Mutating a nanobody against a RelE/ParE family toxin

The target is a type II toxin-antitoxin system RelE/ParE family toxin from Balneolaceae, possibly one domain of it: MKLILFTGAAREDYQEAKKWYSEIDQHLGEHFESSIDHALRRVLENPVQFPIVSGDTRKALVRRFPFSVFYIIDEFNIVITAILHHRRNPKHQNR

The starting nanobody, numbered sequentially along its chain, is: DVQLQASGGGSVQAGGSLRLSCVASQNISIFIFMGWYRQVPGSQRERVALIADDSTYYAGSVEGRFTISRDNAKNSIYLQMNNLKPEDSAVYYCRALRDDGYWGQGTQVTVSS

The predicted pose of the binder on its target:
């Protein structure tokens, strides 16, 4: 079974987005967390189900939120490289 | 184009310690992650410890006993292995990922009871 790893940039992305929603409403922050967790479970279940969007990077949409999880599939791992709002692009974020 | 040189293996008694080193031919900040894997004959390589930026991950069988670290100035990562057990005996491989995965040569660790 592959291990999910977060890059430092992806961890920062997650923490920043969760903080933003939590400051609006605690329940929004919790729902954001659940939606990310759901997307990650789907990636683990079938890593190739989501489309490649650049190079080897794949993009999974986050339900109910205008965010996407960006990841690559490694022989031993699934590496989460970014979690970005749809108006942002990992290439423009130096990723 | 990336070369990884692993060293520091050897023979120790159970309960002993060893420190593995892996030196990269390039600045290690370019890698998404680096880490250590191990393999016993007839088995698949298994993940031991990984470092991605400042985040670390450990296999459950080594957590609390092994510590991965890195030194960007020396283009190196390390694996401090404490309280070694016979089941830790294996060939240890350094790995780095950028766009593809790069493997170092293995270094043998043998722990006798």
């Amino acid at each position: 079974m592959k291990l999910i790893l977060f890059t430092g940039a992806a961890r920062e992305d997650y923490q920043e987005a969760k903080k933003w929603y939590s400051e609006i409403d605690q329940h929004l922050g919790e729902h954001f967390e659940s939606s990310i967790d759901h997307a990650l479970r789907r990636v683990l279940e079938n890593p190739v189900q989501f489309p490649i969007v650049s190079g080897d990077t794949r993009k999974a949409l986050v339900r109910r939120f205008p965010f996407s999880v960006f990841y690559i599939i490694d022989e031993f791992n699934i590496v989460i490289t970014a979690i970005l709002h749809h108006r942002r692009n990992p290439k423009h974020q130096n990723r | 184009d990336v070369q990884l040189q692993a060293s520091g293996g050897g023979s120790v008694q159970a309960g002993g310690s060893l420190r593995l080193s892996c030196v990269a031919s390039q600045n290690i900040s370019i890698f998404i992650f680096m880490g250590w894997y191990r393999q016993v004959p007839g088995s698949q390589r298994e993940r031991v410890a990984l470092i991605a930026d400042d985040s670390t991950y450990y296999a459950g069988s080594v957590e609390g006993r092994f510590t991965i670290s890195r030194d960007n100035a020396k283009n190196s990562i390390y694996l401090q292995m404490n309280n070694l057990k016979p089941e830790d005996s294996a060939v240890y491989y350094c790995r780095a990922l950028r766009d593809d995965g790069y493997w170092g040569q293995g270094t043998q660790v043998t722990v006798s009871s």

All structures here are computed, so every effect on binding is a prediction rather than a measurement.

If we make Y57S and R95K in the nanobody, do we lose affinity? Yes, predicted affinity falls. CDR2 loses an aromatic ring, while CDR3 keeps a positive charge on a different side chain. Neither this variant nor the start docks reliably, so contacts cannot explain the loss. The start remains the running best.

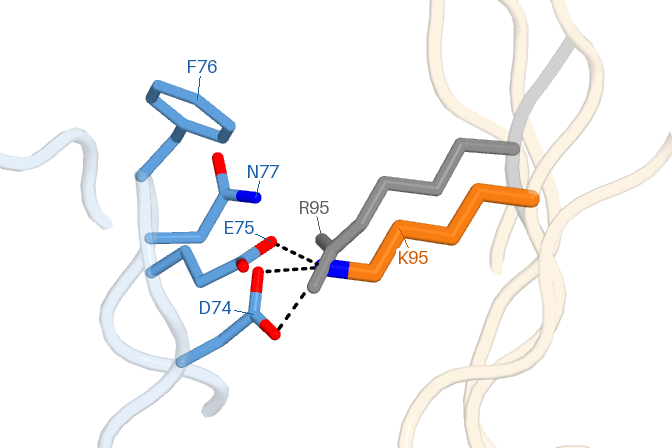
R95K near target D74, E75, F76 and N77, with the old side chain gray, the new one orange and target residues blue. The close-ups each come from a single predicted structure, whose polar contacts are dashed; the text counts only contacts that most of the models share.

Do D53E and L97T bring a gain of affinity? No, they are predicted to reduce it. A CDR2 acid grows longer, and a CDR3 leucine becomes smaller and more polar. The binding position stays uncertain, and both mutations are dropped.

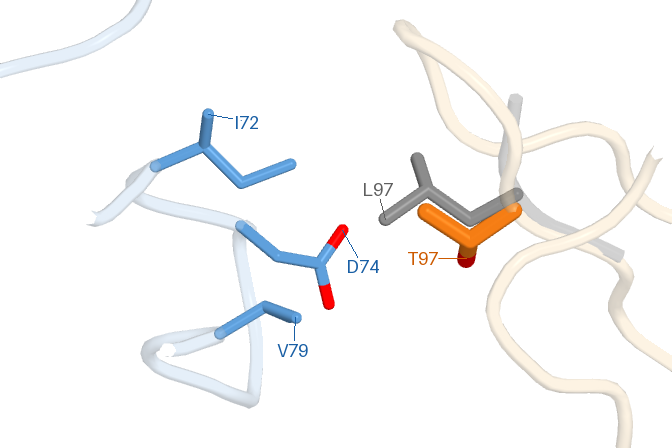
L97T near target I72, D74 and V79.

Would you rate I32P with A52V as positive, negative or null for predicted affinity? Negative, most likely. Proline restricts the CDR1 backbone and valine adds bulk to CDR2, but with no dependable model of the complex, neither can be blamed.

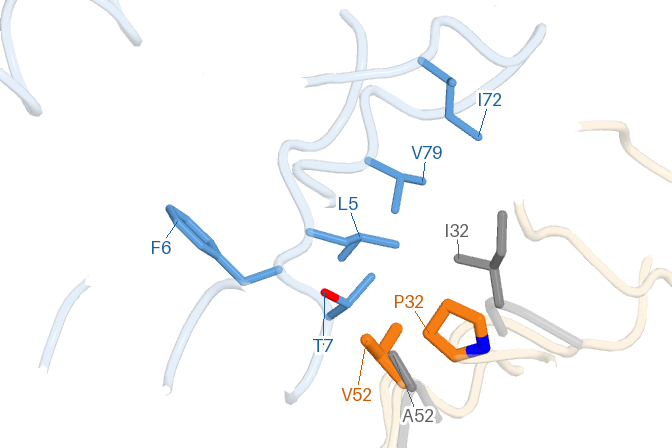
I32P and A52V with target L5, F6, T7, I72 and V79.

With D53L and Y57D, does the binder become less sticky toward the target? Yes, it is expected to be less sticky. CDR2 gives up an acid at one position and gains one at another, at the cost of its ring. How it meets the target is unresolved, and the start stays.

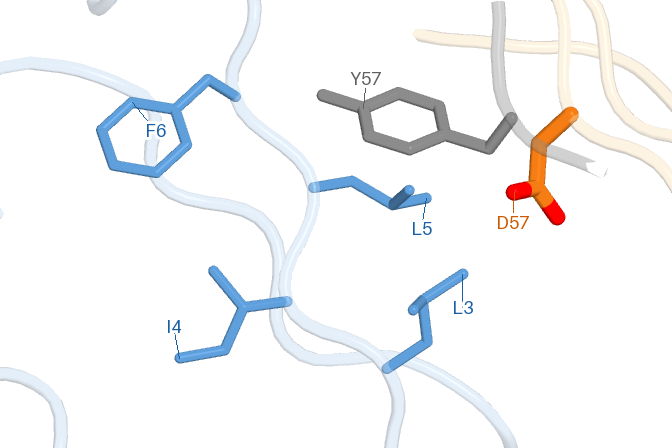
Y57D beside target L3, I4, L5 and F6.

If we make S55D and L97I, does affinity drop? Yes, computed affinity drops. This step adds negative charge to CDR2 and moves a CDR3 side chain's branch closer to the backbone. There are no trustworthy contacts to interpret, and the pair is set aside.

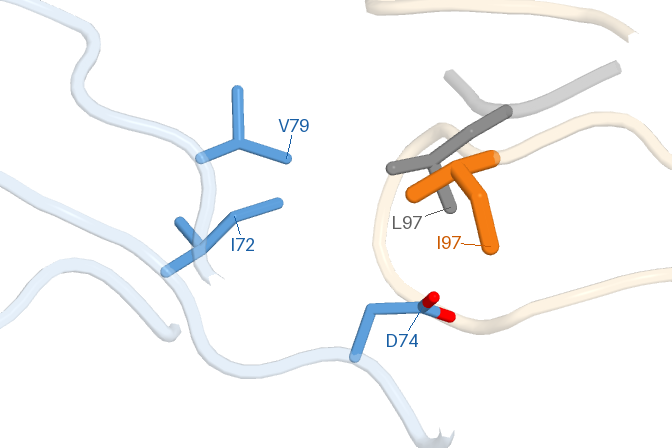
L97I near target I72, D74 and V79.

Is L50Y with D53L an affinity-raising combination? No, modelled affinity is lower. CDR2 gains an aromatic ring and trades a charge for a hydrophobic group, yet the nanobody still finds no clear site.

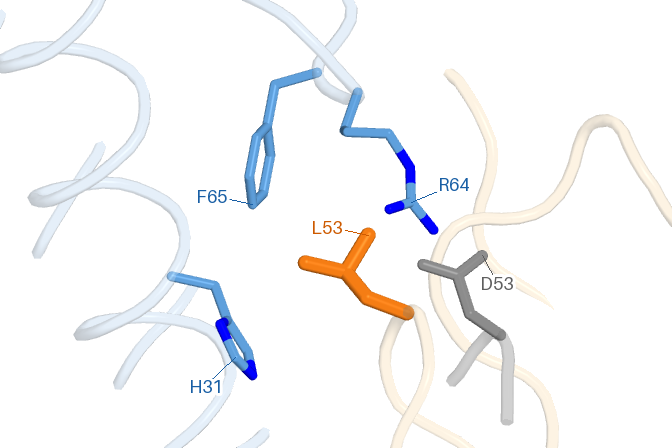
D53L near target H31, R64 and F65, with the old binder laid onto the new pose.

Are F33W and Y57E positive, negative or null for affinity? Most likely negative, by prediction. The CDR1 ring grows and the CDR2 ring gives way to an acid. Docking is too uncertain to say why, though this is the third losing pair to remove the aromatic at 57.

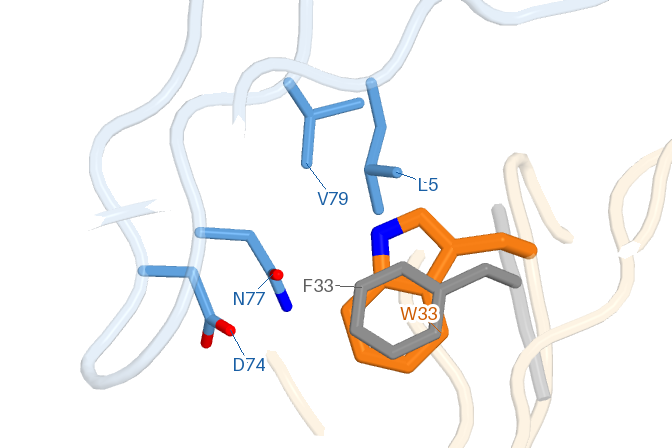
F33W among target L5, D74, N77 and V79.

Does the L50N, R95H variant stick less well? Yes, it is predicted to stick less well. A hydrophobic CDR2 residue turns polar, and a long positive CDR3 side chain becomes a shorter, mostly neutral one. The placement remains doubtful, and neither is kept.

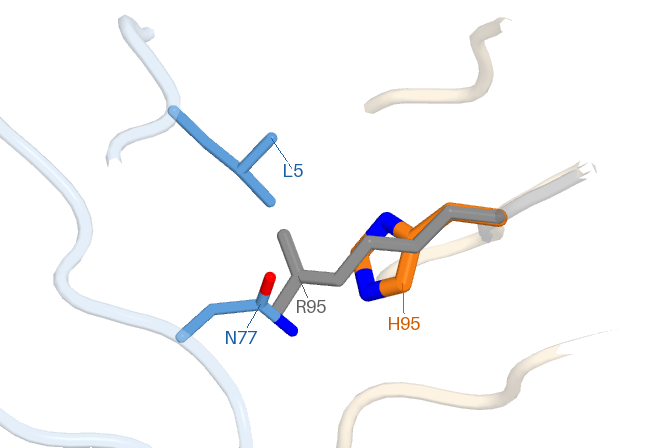
R95H with target L5 and N77, the old binder laid onto the new pose.

If we make Y57F and D99N, do we lose affinity? No, predicted affinity is about the same. The CDR2 ring sheds only its hydroxyl, and a CDR3 acid becomes an amide. The pair seems tolerated but yields no convincing complex, so the start is still the running best.

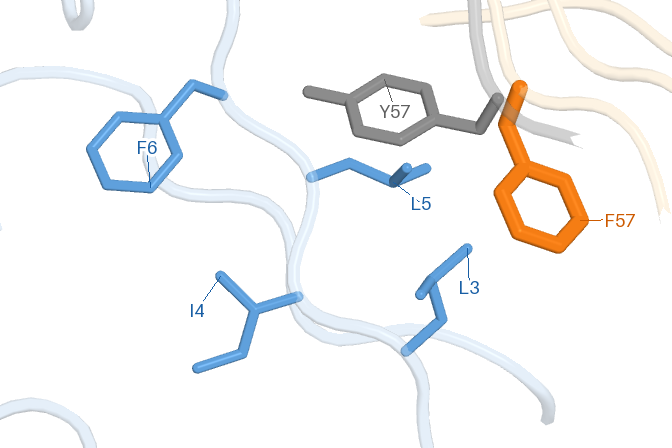
Y57F beside target L3, I4, L5 and F6.

Do S55G and R95L improve affinity? No, they reduce it in the model. CDR2 becomes more flexible and CDR3 loses a positive charge, again without a reliable placement. All three pairs replacing R95 have lost ground, although each included another mutation.

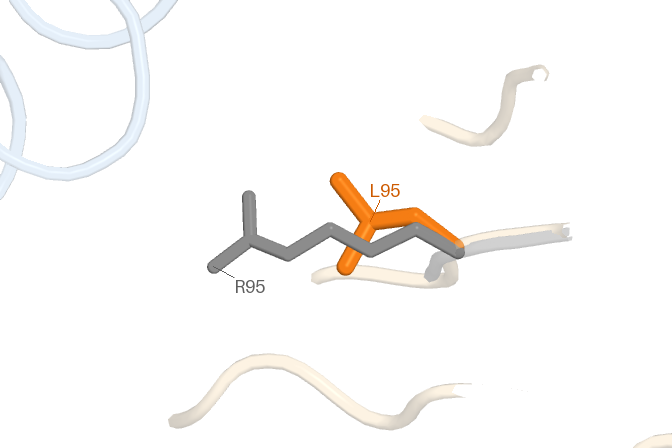
R95L, with the old binder laid onto the new pose and no target residue near enough to draw.

How do A52G and Y57F rate: positive, negative or null? Positive, most likely, for predicted affinity. The nanobody now settles into a credible pose, with its F57 against target L3, a natural hydrophobic pairing. G52 has no consistent contact. Since Y57F brought no gain alongside D99N, glycine may help by giving CDR2 room or flexibility, but neither mutation is tested alone. Both enter the running best.

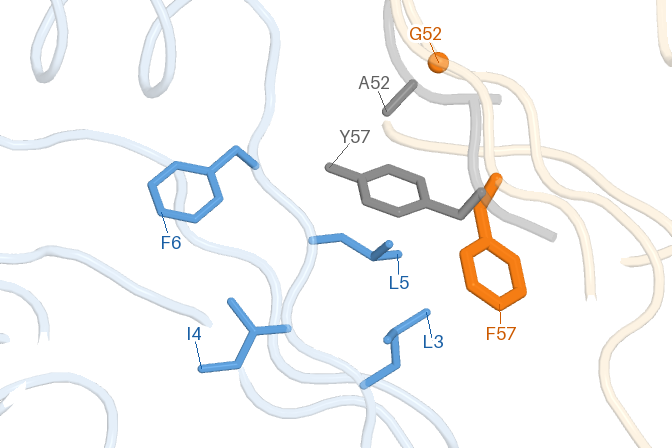
Y57F and A52G with target L3, I4, L5 and F6.

With F33M and R95T, does the binder lose stickiness? Yes, it is modelled as less sticky. In the running best, binder F33 rests on target L5, while R95 forms a salt bridge with target D74 and lies against F76. The variant sits differently: M33 meets target I72, D74 and V79, and T95 has no lasting partner. Threonine lacks arginine's reach and charge, which plausibly contributes to the loss. Both mutations are dropped.

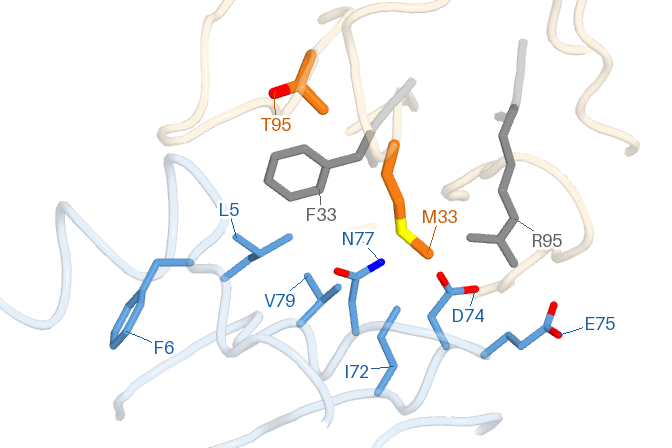
F33M and R95T with target L5, F6, I72, D74, E75, N77 and V79.

If we make L50R and R95F, do we give up affinity? Yes, predicted affinity falls sharply, and the complex is no longer well defined. Binder L50 had rested on target L5, an unwelcoming neighbor for a charge, and phenylalanine cannot replace the salt bridge from R95 to target D74. Either could explain the loss, and the running best stands.

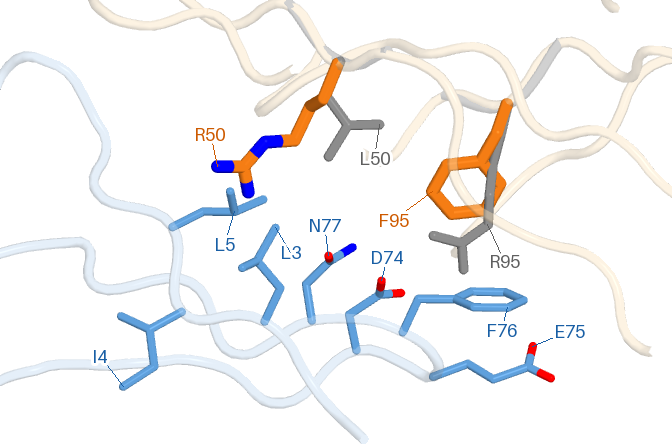
L50R and R95F laid onto the earlier design's pose, with target L3, I4, L5, D74, E75, F76 and N77.

Is S55E with L97E a gain for affinity? No, computed affinity declines. Binder S55 only grazed target F6 and R11, whereas E55 makes a salt bridge with R11. Binder E97 lies against target D74, as leucine did, and adds a hydrogen bond to N77, but it also brings two negative charges together. That repulsion may outweigh the new bonds. Neither mutation is kept.

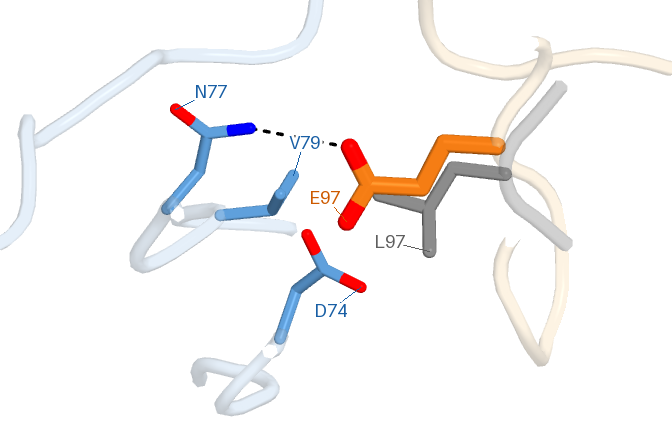
L97E near target D74, N77 and V79.

Should I32L with D100S be rated positive, negative or null? Most likely positive, with a large predicted gain. The contacts do not explain it: binder L32 only brushes target T7, I72 and V79, as isoleucine did, and position 100 has no stable contact before or after. Leucine might suit the shape of CDR1, or shedding an acid might help near a site bearing target D74. Both are carried forward, with the credit undivided.

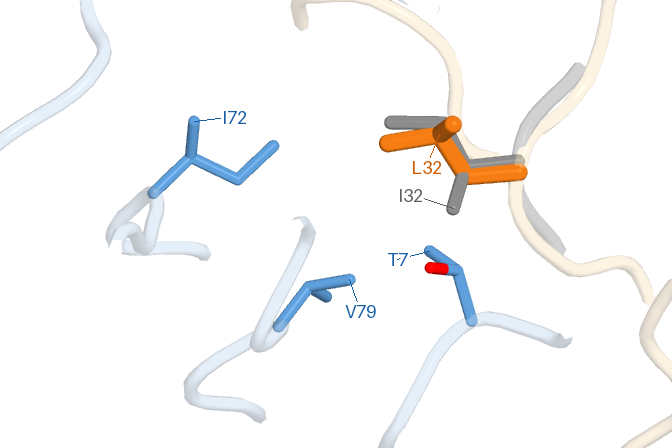
I32L near target T7, I72 and V79.

Do L50I and D53L make the binder less sticky? Yes, less sticky in the prediction. Binder L50 sat against target L5, which isoleucine hardly reaches, and the light touch of D53 on target G8 disappears. Both contacts thin out, a possible reason for the decline. Every pair containing D53L has fared worse, and the running best is unchanged.

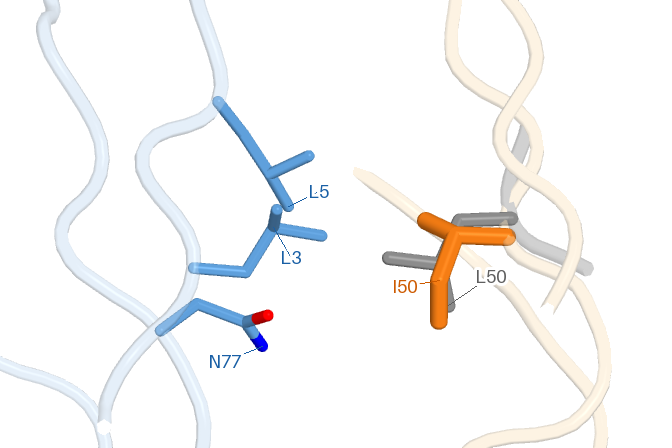
L50I with target L3, L5 and N77.

If we make D54G and S55D, is affinity lost? No, we are predicted to gain it. The salt bridge to target R11 passes from binder D54 to D55. Where serine made only glancing contact, D55 lies against target L5 and F6, pairs backbone to backbone with F6 and makes another hydrogen bond to that residue's backbone. G54 lightly touches target F6, T7 and G8, while binder L50 loses its packing on L5.

S55D lost ground earlier, with L97I and in a different background, so context appears to matter. Glycine may let the loop turn so that the short acid reaches both the target's strand and its arginine. Both mutations join the running best.

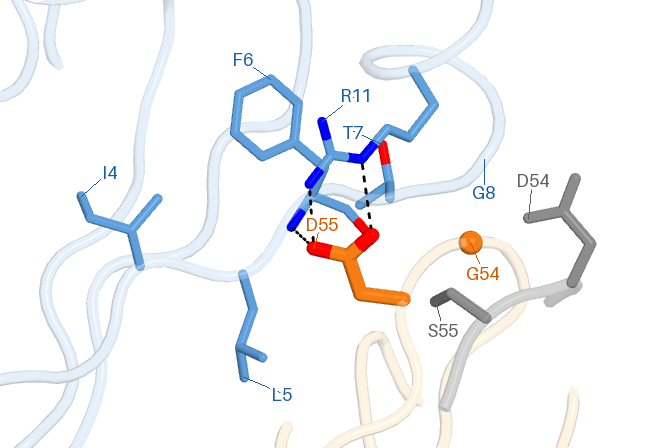
S55D and D54G with target I4, L5, F6, T7, G8 and R11.

Do F33V and L97M raise affinity? No, they are expected to lower it. Binder F33 spans target L5, F6 and V79, but the smaller valine reaches only L5. M97 adds target I72 and V79 to leucine's contact with D74, while binder D99 comes close to the like-charged target D56. Lost aromatic packing and new repulsion could each contribute, and the pair is dropped.

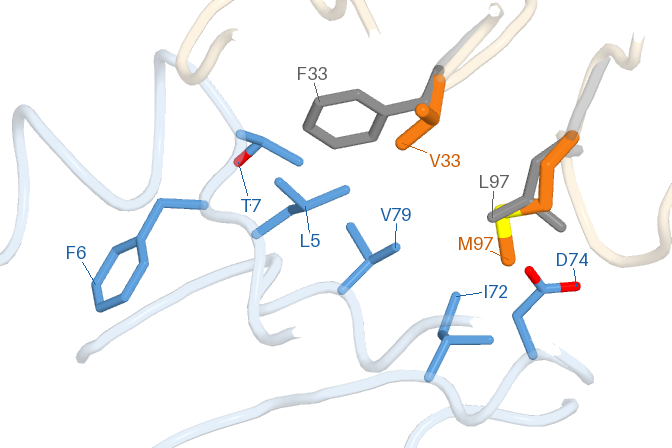
F33V and L97M with target L5, F6, T7, I72, D74 and V79.

The best design overall carries I32L, A52G, D54G, S55D, Y57F and D100S. Its predicted binding is far better than the start's, and its interface is modelled with confidence: DVQLQASGGGSVQAGGSLRLSCVASQNISIFLFMGWYRQVPGSQRERVALIGDGDTFYAGSVEGRFTISRDNAKNSIYLQMNNLKPEDSAVYYCRALRDSGYWGQGTQVTVSS

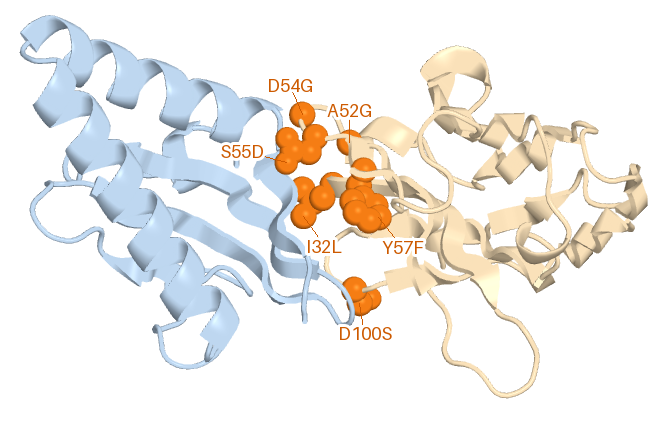
The whole final complex, with the target pale blue, the binder pale orange and side chains that differ from the start as orange spheres.

What does this target want from a binder? The predictions favor hydrophobic cover for its strands: binder F33 over target L5, F6 and V79, binder F57 on L3, and binder L32 on V79. They favor two salt bridges, from binder R95 to target D74 and from binder D55 to target R11. CDR2 does best with glycines at 52 and 54, with D55 and D53 hydrogen bonding to the backbones of target F6 and G8, respectively. Uncharged L97 lies against target D74, and serine at 100 belongs to the pair with the largest predicted gain.

The nanobody's framework also contributes, though it was never varied. Binder Y37 and W103 join R95 against target F76, and Y37 and R47 hydrogen bond to target N77. R47 also rests on target L3 and bonds to the backbones of M1 and F76.

The predictions disfavor replacing binder R95, L50 or F33, removing the ring at 57, putting leucine at 53, and placing an acid at 97 beside target D74. Since every step changed two residues, these preferences are inferences from pairs.